# Side-chain changes in a minibinder against a peroxiredoxin

The starting design was a 65-residue, three-helix minibinder that laid its first helix across a thioredoxin-dependent peroxiredoxin, an enzyme that reduces peroxides.

Target sequence: MSELKTGAKAPGFSALNEKGEKVKLSDLSGPKGTVLYFYPKDQTPGCTTEACDFRDNFSRIKKTGFNVVGVSKDSVKSHQKFIEKQELNFTLISDEDGKICEDYGVWQMKKFMGREFMGIVRTTFLIGADGKILKVYPKVSVKGHVDEILSDIKTLEKK

Starting binder sequence: QHLSREELEDQFDMLYVMFEQAKSQKEKREIIREMRRLLIEAKRKGFSKALIRQQEEIIRDFAAQ

In silico complex, binder last:
């Protein structure tokens, strides 16, 4: 099992953002780091709720020095539609070939209705400006997640 | 079966991914039926009209494939 832990270097990547521009993980960081979250699919109800929660709290998160970045296997065109429809205000990364999801260990077998399928496990990584993982949120429950992240950031800032 | 709003959202998320990976028309039809069943439940739980309308459109597009 290839799980990333606190203190590990976050896997780097170079991938297309929602504008079709190639960006590196390091280019996406705020002054203190990145909230990098992985979600299953654009436009689905659960993923929409999560994206809207991040949207509604984006300025609060940015004030802490962290940027918000979402990753899924959807195309650039799908991300553009998702951003337009939900008025999202943060970066989405297109991982169509799945390499980022594999490197982060979030592409896993799931079971539902007696069927097995591969999917992204909803996971968030809090990454510091030095590129090291500060915290991993595996198997995220959407409700309360953004508030949990903000609380954790405040805890990390205390000395 | 009484699903919470969050459980309904999670099941929709899984069904969309499963449809994308489905290999047969029989499997696709089975997934569409379940999506429609969950949509009825979402309406009863008071999901917004805008969200419901969006999901109806997506399911219709899936059914046309």
């Amino acid at each position: 099992m290839s799980e990333l832990k606190t203190g590990a270097k976050a896997p780097g990547f170079s991938a297309l953002n929602e504008k079709g521009e190639k960006v590196k993980l390091s280019d996406l960081s705020g002054p203190k780091g990145t909230v990098l979250y992985f979600y299953p699919k654009d436009q689905t109800p659960g993923c929409t709720t999560e994206a809207c929660d991040f949207r509604d709290n984006f300025s609060r998160i940015k004030k802490t020095g962290f940027n918000v970045v979402g990753v899924s296997k959807d195309s650039v065109k799908s991300h553009q539609k998702f951003i337009e429809k939900q008025e999202l205000n943060f970066t989405l990364i297109s991982d169509e070939d799945g390499k980022i999801c594999e490197d982060y260990g979030v592409w896993q077998m799931k079971k539902f209705m007696g069927r097995e399928f591969m999917g992204i496990v909803r996971t968030t990584f809090l990454i510091g400006a030095d590129g090291k993982i500060l915290k991993v949120y595996p198997k995220v429950s959407v409700k309360g997640h953004v508030d949990e992240i903000l609380s954790d950031i405040k805890t990390l800032e205390k000395k | 079966q009484h699903l919470s709003r969050e459980e309904l959202e999670d099941q929709f998320d899984m069904l969309y991914v499963m449809f994308e990976q489905a290999k047969s028309q029989k499997e696709k039809r089975e997934i569409i039926r379940e999506m429609r069943r969950l949509l009825i439940e979402a309406k009863r739980k008071g999901f917004s009209k805008a969200l419901i309308r969006q999901q109806e459109e997506i399911i219709r597009d899936f059914a046309a494939q």

On helix 1, binder D13 formed a salt bridge with target R122 and hydrogen bonds to target T44 and the G46 backbone. Binder M14, L15, V17 and M18 covered an aromatic patch formed by target F112 and F117. Helix 2 paired E27 and E30 with target R115, while helix 3 reached target Q43 and P45. All structures and effects described here are model predictions, untested by experiment.

## 1. Positions 9, 21 and 27

The first variant changed E to R at position 9, Q to V at position 21 and E to N at position 27, and was predicted to bind about as tightly as the start. R9 lay against target G46 and T49 without the former hydrogen bond to T49, and V21 lost the bond to the target M118 backbone. N27 replaced the salt bridge to target R115 with a hydrogen bond. New contacts elsewhere may have offset these losses. The start remained the running best.

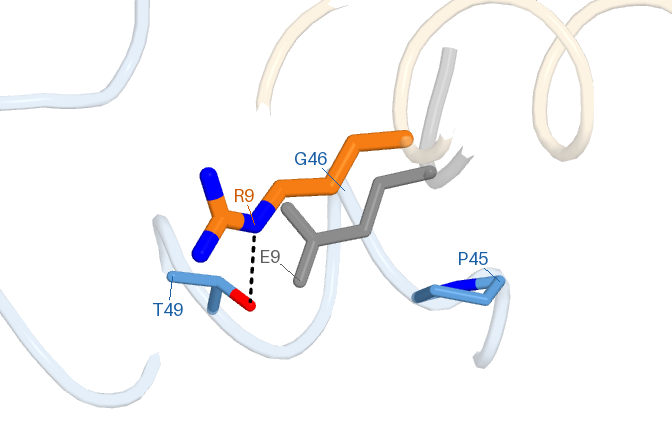
E to R at position 9 is shown with the old side chain gray, the new one orange, and target P45, G46 and T49 blue. Here and below, any dashes link polar atoms that lie close in one sampled model; the text follows the consensus of the predictions, so the two can differ.

## 2. Positions 12, 27 and 54

Changing F to H at position 12, E to P at position 27 and Q to R at position 54 left expected affinity about the same, and the set was dropped. H12 rested on target P45 as phenylalanine had. P27 gave up the salt bridge to target R115, and R54 only grazed target Q43, formerly a hydrogen-bond partner. Binder D13 gained a bond to the target C47 backbone, possibly compensating.

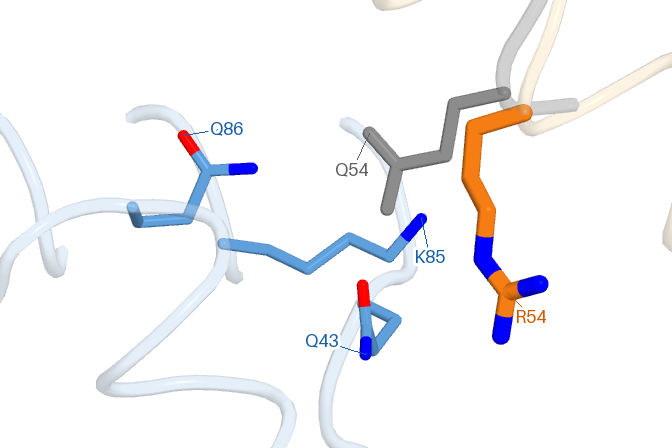
Q to R at position 54 is shown with target Q43, K85 and Q86.

## 3. Position 9

The change of E to D at position 9 was expected to enhance affinity and gave a new running best. The shorter acid still touched target G46 but lost contact with P45 and the hydrogen bond to T49. Meanwhile, binder D13, Y16 and F47 gained contacts with target P40, K41 and P45, respectively. The benefit may therefore have come from how the surrounding interface settled.

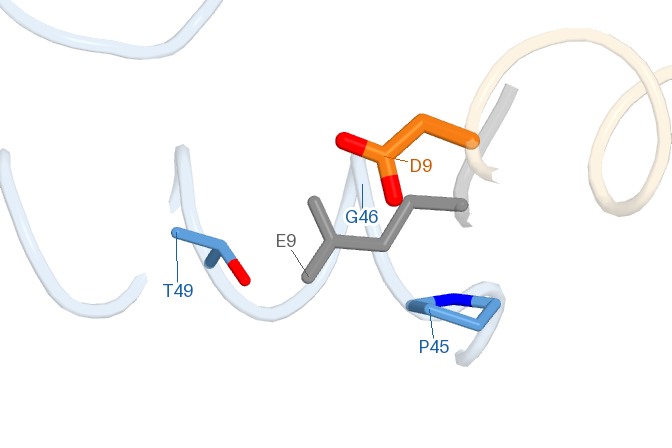
E to D at position 9 is shown with target P45, G46 and T49.

## 4. Position 55

With Q to R at position 55, predicted affinity was essentially unchanged, so the running best stood. On helix 3, arginine kept glutamine's contact with target P45 but lost its hydrogen bond to the target Q43 backbone, suggesting that this bond was dispensable.

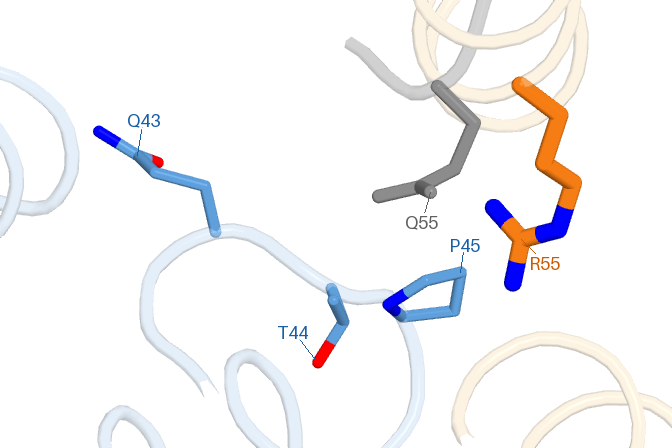
Q to R at position 55 is shown with target Q43, T44 and P45.

## 5. Position 16

A variant with Y to A at position 16 was predicted to bind more weakly and was discarded. The tyrosine on helix 1 had spanned target K41, Q43 and T44, whereas alanine reached only K41. A methyl group probably covered too little of this loop and offered no polar interaction in return.

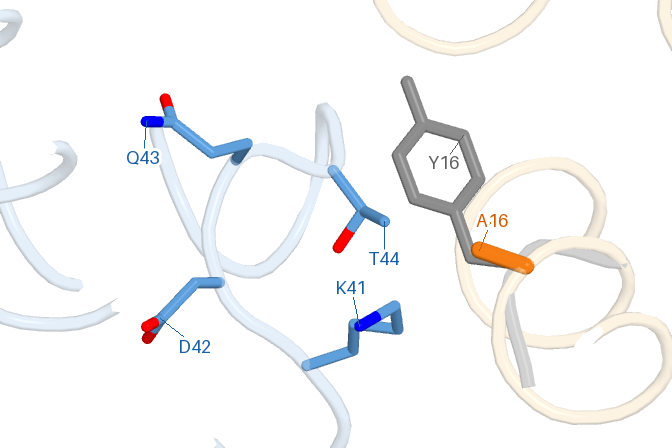
Y to A at position 16 is shown with target K41, D42, Q43 and T44.

## 6. Position 13

Changing D to E at position 13 made little difference to expected affinity and was not adopted. Glutamate retained the salt bridge to target R122 and touched target P40, T44 and C47, although the hydrogen bond to T44 disappeared. The site apparently tolerated extra length when the charge was preserved.

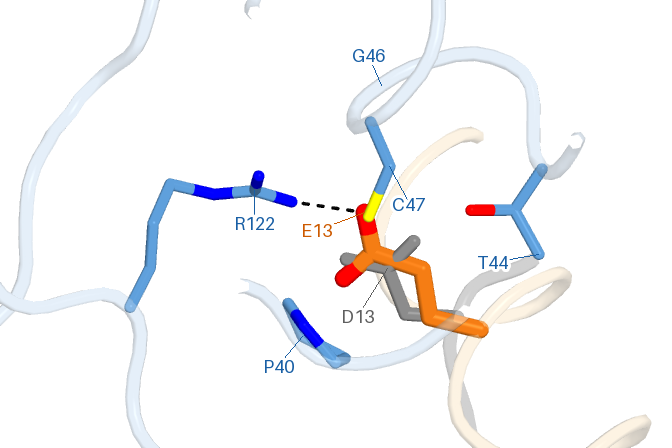
D to E at position 13 is shown with target P40, T44, G46, C47 and R122.

## 7. Position 55

The change of Q to E at position 55 was expected to reduce affinity and was rejected. Glutamate stayed against target P45 but could not donate a hydrogen bond to the target Q43 backbone. Since arginine had lost that bond without penalty, the negative charge was the likelier problem.

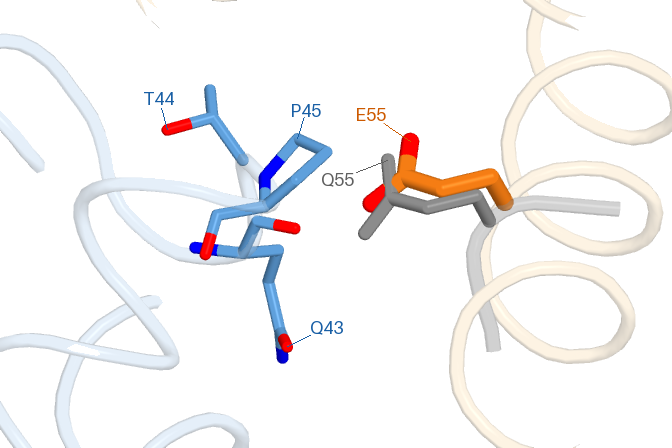
Q to E at position 55 is shown with target Q43, T44 and P45.

## 8. Positions 13, 30 and 51

This variant combined D to Y at position 13, E to R at position 30 and L to F at position 51, and was predicted to bind far more weakly. It could not be placed reliably on the target and was discarded. The changes removed the acids paired with target R122 and R115 and enlarged a side chain beside target P45 and T48. Lost charge pairing and crowding were both plausible causes, but no change could be blamed individually.

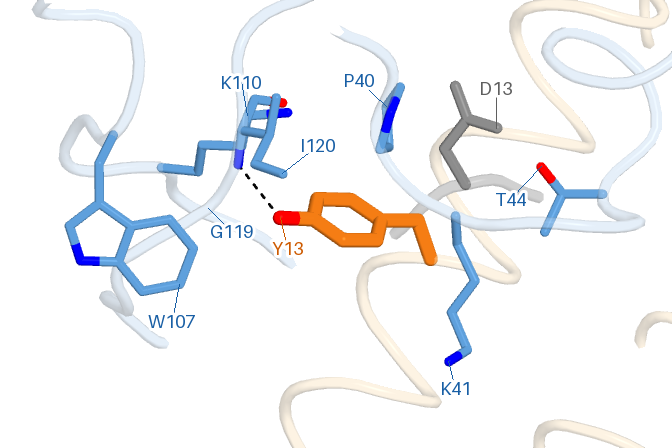
D to Y at position 13 is shown with target residues including P40, K41, T44 and W107.

## 9. Position 55

With Q to M at position 55, the design was predicted to bind more tightly and became the running best, retaining D9. Methionine lost the bond to the target Q43 backbone and only brushed target P45, so its own contacts did not explain the gain. The effect may have been indirect, since binder E6 gained a hydrogen bond to the target V142 backbone and binder D9 gained one to target T49.

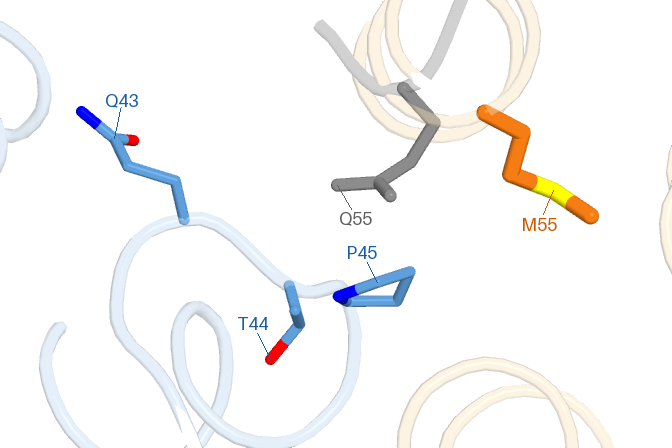
Q to M at position 55 is shown with target Q43, T44 and P45.

## 10. Position 54

Changing Q to M at position 54 left predicted affinity similar, and glutamine stayed. In the running best, it hydrogen-bonded to target T48 and the Q43 backbone. Methionine instead lay along target Q43, T44, P45 and T48, apparently an even trade of polar bonds for surface contact.

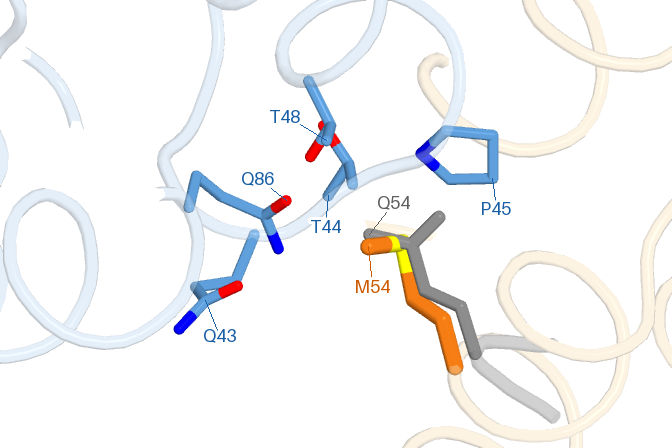
Q to M at position 54 is shown with target Q43, T44, P45, T48 and Q86.

## 11. Positions 16, 20 and 35

Together, Y to S at position 16, E to D at position 20 and M to S at position 35 had no clear effect on expected affinity and were not kept. S16 exchanged the ring's contacts with target K41 and T44 for a backbone hydrogen bond to K41. D20 preserved the salt bridge to that lysine, and binder position 35 had no lasting target contact before or after. The new bond may explain why serine was tolerated where alanine was not, although the surrounding sequence also differed.

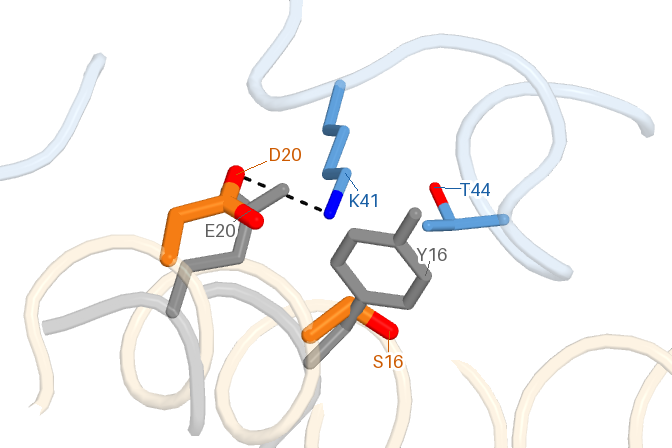
Y to S at position 16 and E to D at position 20 are shown with target K41 and T44.

## 12. Position 11

A variant with Q to E at position 11 was predicted to bind much like the running best and did not replace it. Both side chains leaned on target F112, a contact that probably depended more on their similar shape than on charge.

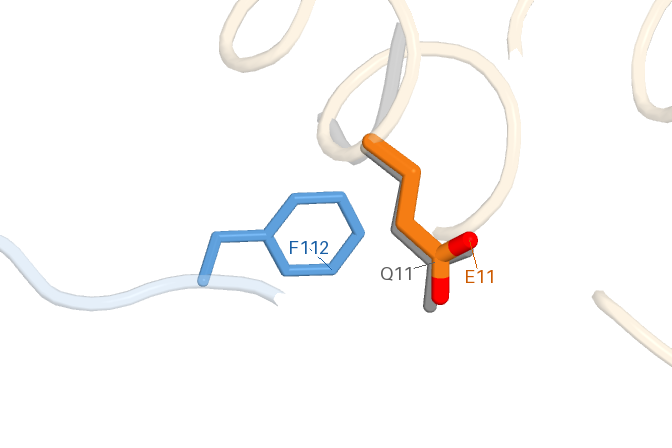
Q to E at position 11 is shown with target F112.

## 13. Position 49

The change of K to R at position 49 was neutral for predicted affinity and was set aside. Neither side chain at this helix 3 position made a persistent target contact, and the charge was conserved.

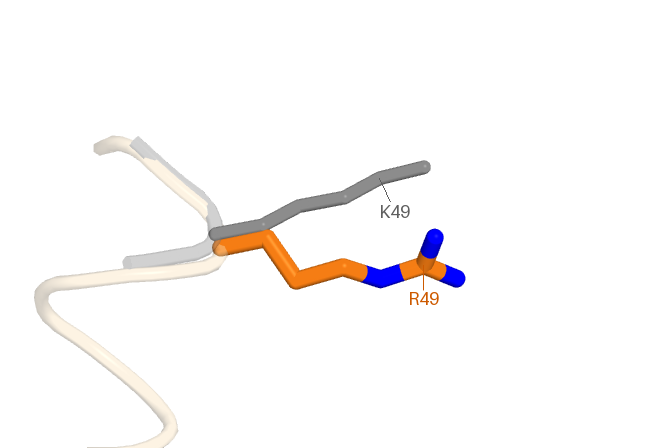
K to R at position 49 is shown, with no target residue near enough to draw.

## 14. Positions 6, 9 and 20

Combining E to Y at position 6, D to E at position 9 and E to D at position 20 was expected to enhance affinity, and all three joined M55 in the running best. Y6 traded hydrogen bonds to target S141 and the V142 backbone for contact with target T49, V142 and K143. The restored E9 kept the hydrogen bond to target T49, and D20 kept the salt bridge to target K41. A broad aromatic ring plausibly suited the surface around target V142, but no variant isolated its contribution.

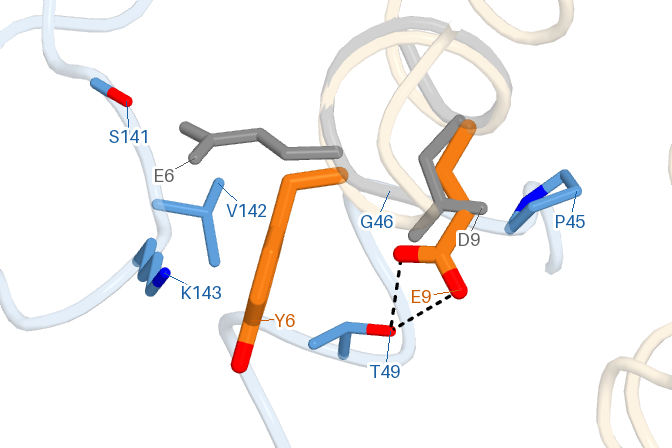
E to Y at position 6 and D to E at position 9 are shown with target P45, G46, T49, S141, V142 and K143.

## 15. Positions 18, 51 and 54

With M to D at position 18, L to M at position 51 and Q to T at position 54, the variant was predicted to bind far more weakly and was rejected. D18 formed a salt bridge with target R115 but left the target F112 and F117 rings. Binder position 51 moved from target P45 to T49, and T54 lost steady contact. The whole binder shifted, pulling Y6 from its partners. Placing a charge beside the aromatic patch and loosening helix 3 may both have contributed.

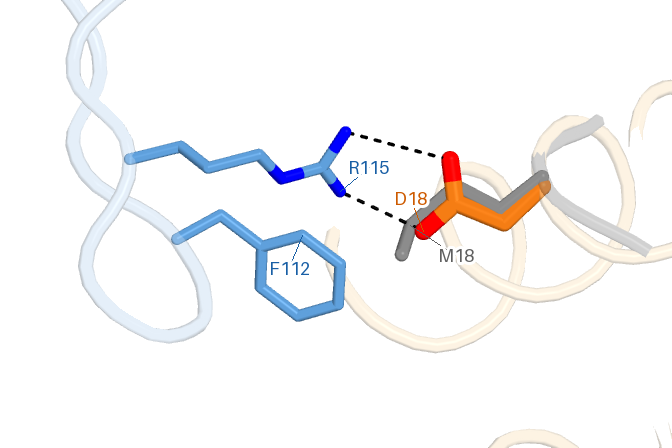
M to D at position 18 is shown with target F112 and R115, with the old binder laid onto the new pose.

## 16. Position 34

Changing E to D at position 34 left expected affinity level and was not carried forward. Either acid on helix 2 touched target M113, so the extra methylene seemed unimportant.

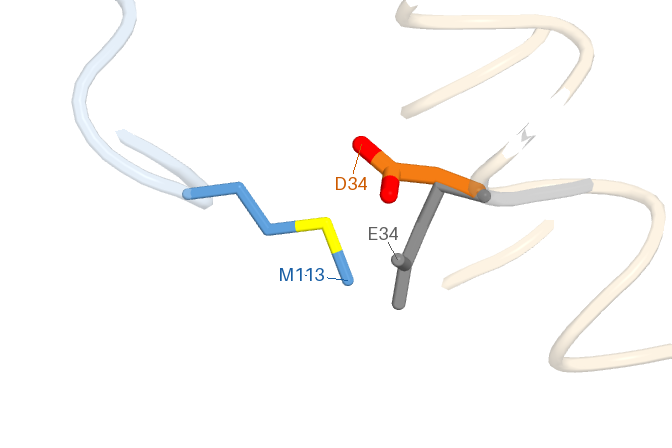
E to D at position 34 is shown with target M113.

## 17. Positions 13, 30 and 54

The combination of D to E at position 13, E to K at position 30 and Q to Y at position 54 was expected to reduce affinity greatly and was discarded. E13 still paired with target R122, but K30 lost the salt bridge to target R115. Y54 kept the bond to the target Q43 backbone while losing that to T48, and binder Y6 and E9 also lost interactions. Because E13 alone had been tolerated earlier, charge reversal near target R115 or the bulky tyrosine seemed likelier causes, though neither was tried separately.

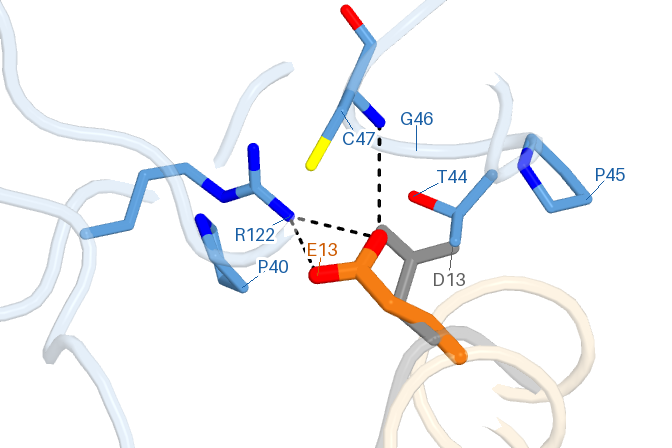
D to E at position 13 is shown with target P40, T44, P45, G46, C47 and R122.

## 18. Position 16

A variant with Y to D at position 16 was predicted to bind about as tightly as the running best, which was retained. Aspartate kept contact with target K41 and T44 and added a salt bridge to K41. Unlike alanine, it apparently made up for the missing ring with a polar interaction.

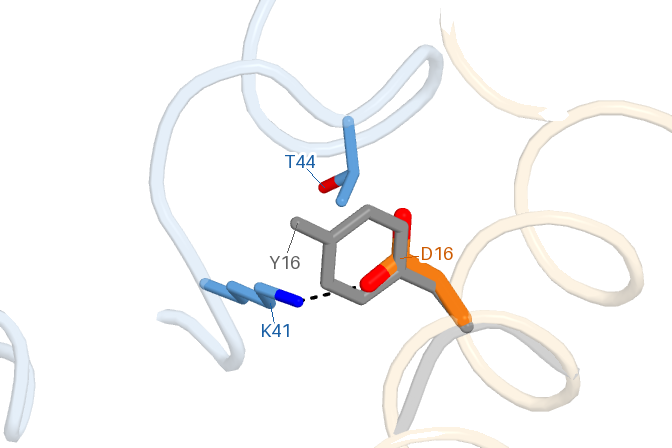
Y to D at position 16 is shown with target K41 and T44.

## What the target wants from a binder

The overall best was variant 14, predicted to bind far more tightly than the start, with a confidently modelled interface. It carried E to Y at position 6, E to D at position 20 and Q to M at position 55, while position 9 had returned to glutamate.

Final binder sequence: QHLSRYELEDQFDMLYVMFDQAKSQKEKREIIREMRRLLIEAKRKGFSKALIRQMEEIIRDFAAQ

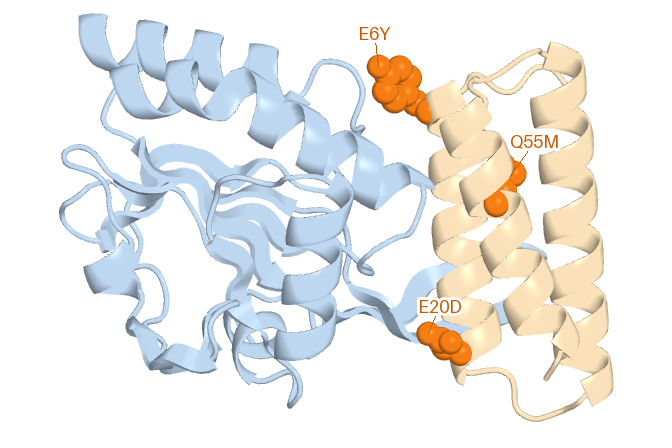
The final complex is shown with the target pale blue, the binder pale orange and the side chains that differ from the start as orange spheres.

The predictions favored an interface carried by helix 1, with acids facing the target's basic residues. Binder D10 and D13 met target R122, binder D20 met target K41, and E27 and E30 on helix 2 met target R115. Nonpolar side chains at binder positions 14, 15, 17 and 18 covered target F112 and F117. Binder position 16 appeared to need either a broad ring or a polar link to target K41, and tyrosine at position 6 belonged to a favored combination. On helix 3, the predictions accepted glutamine or methionine at position 54 and preferred methionine at position 55.

They disfavored alanine at position 16 and glutamate at position 55. The largest predicted losses came from combined changes, so they argued only tentatively against a positive charge at position 30, an acid at position 18, or aromatic bulk at positions 13, 51 and 54.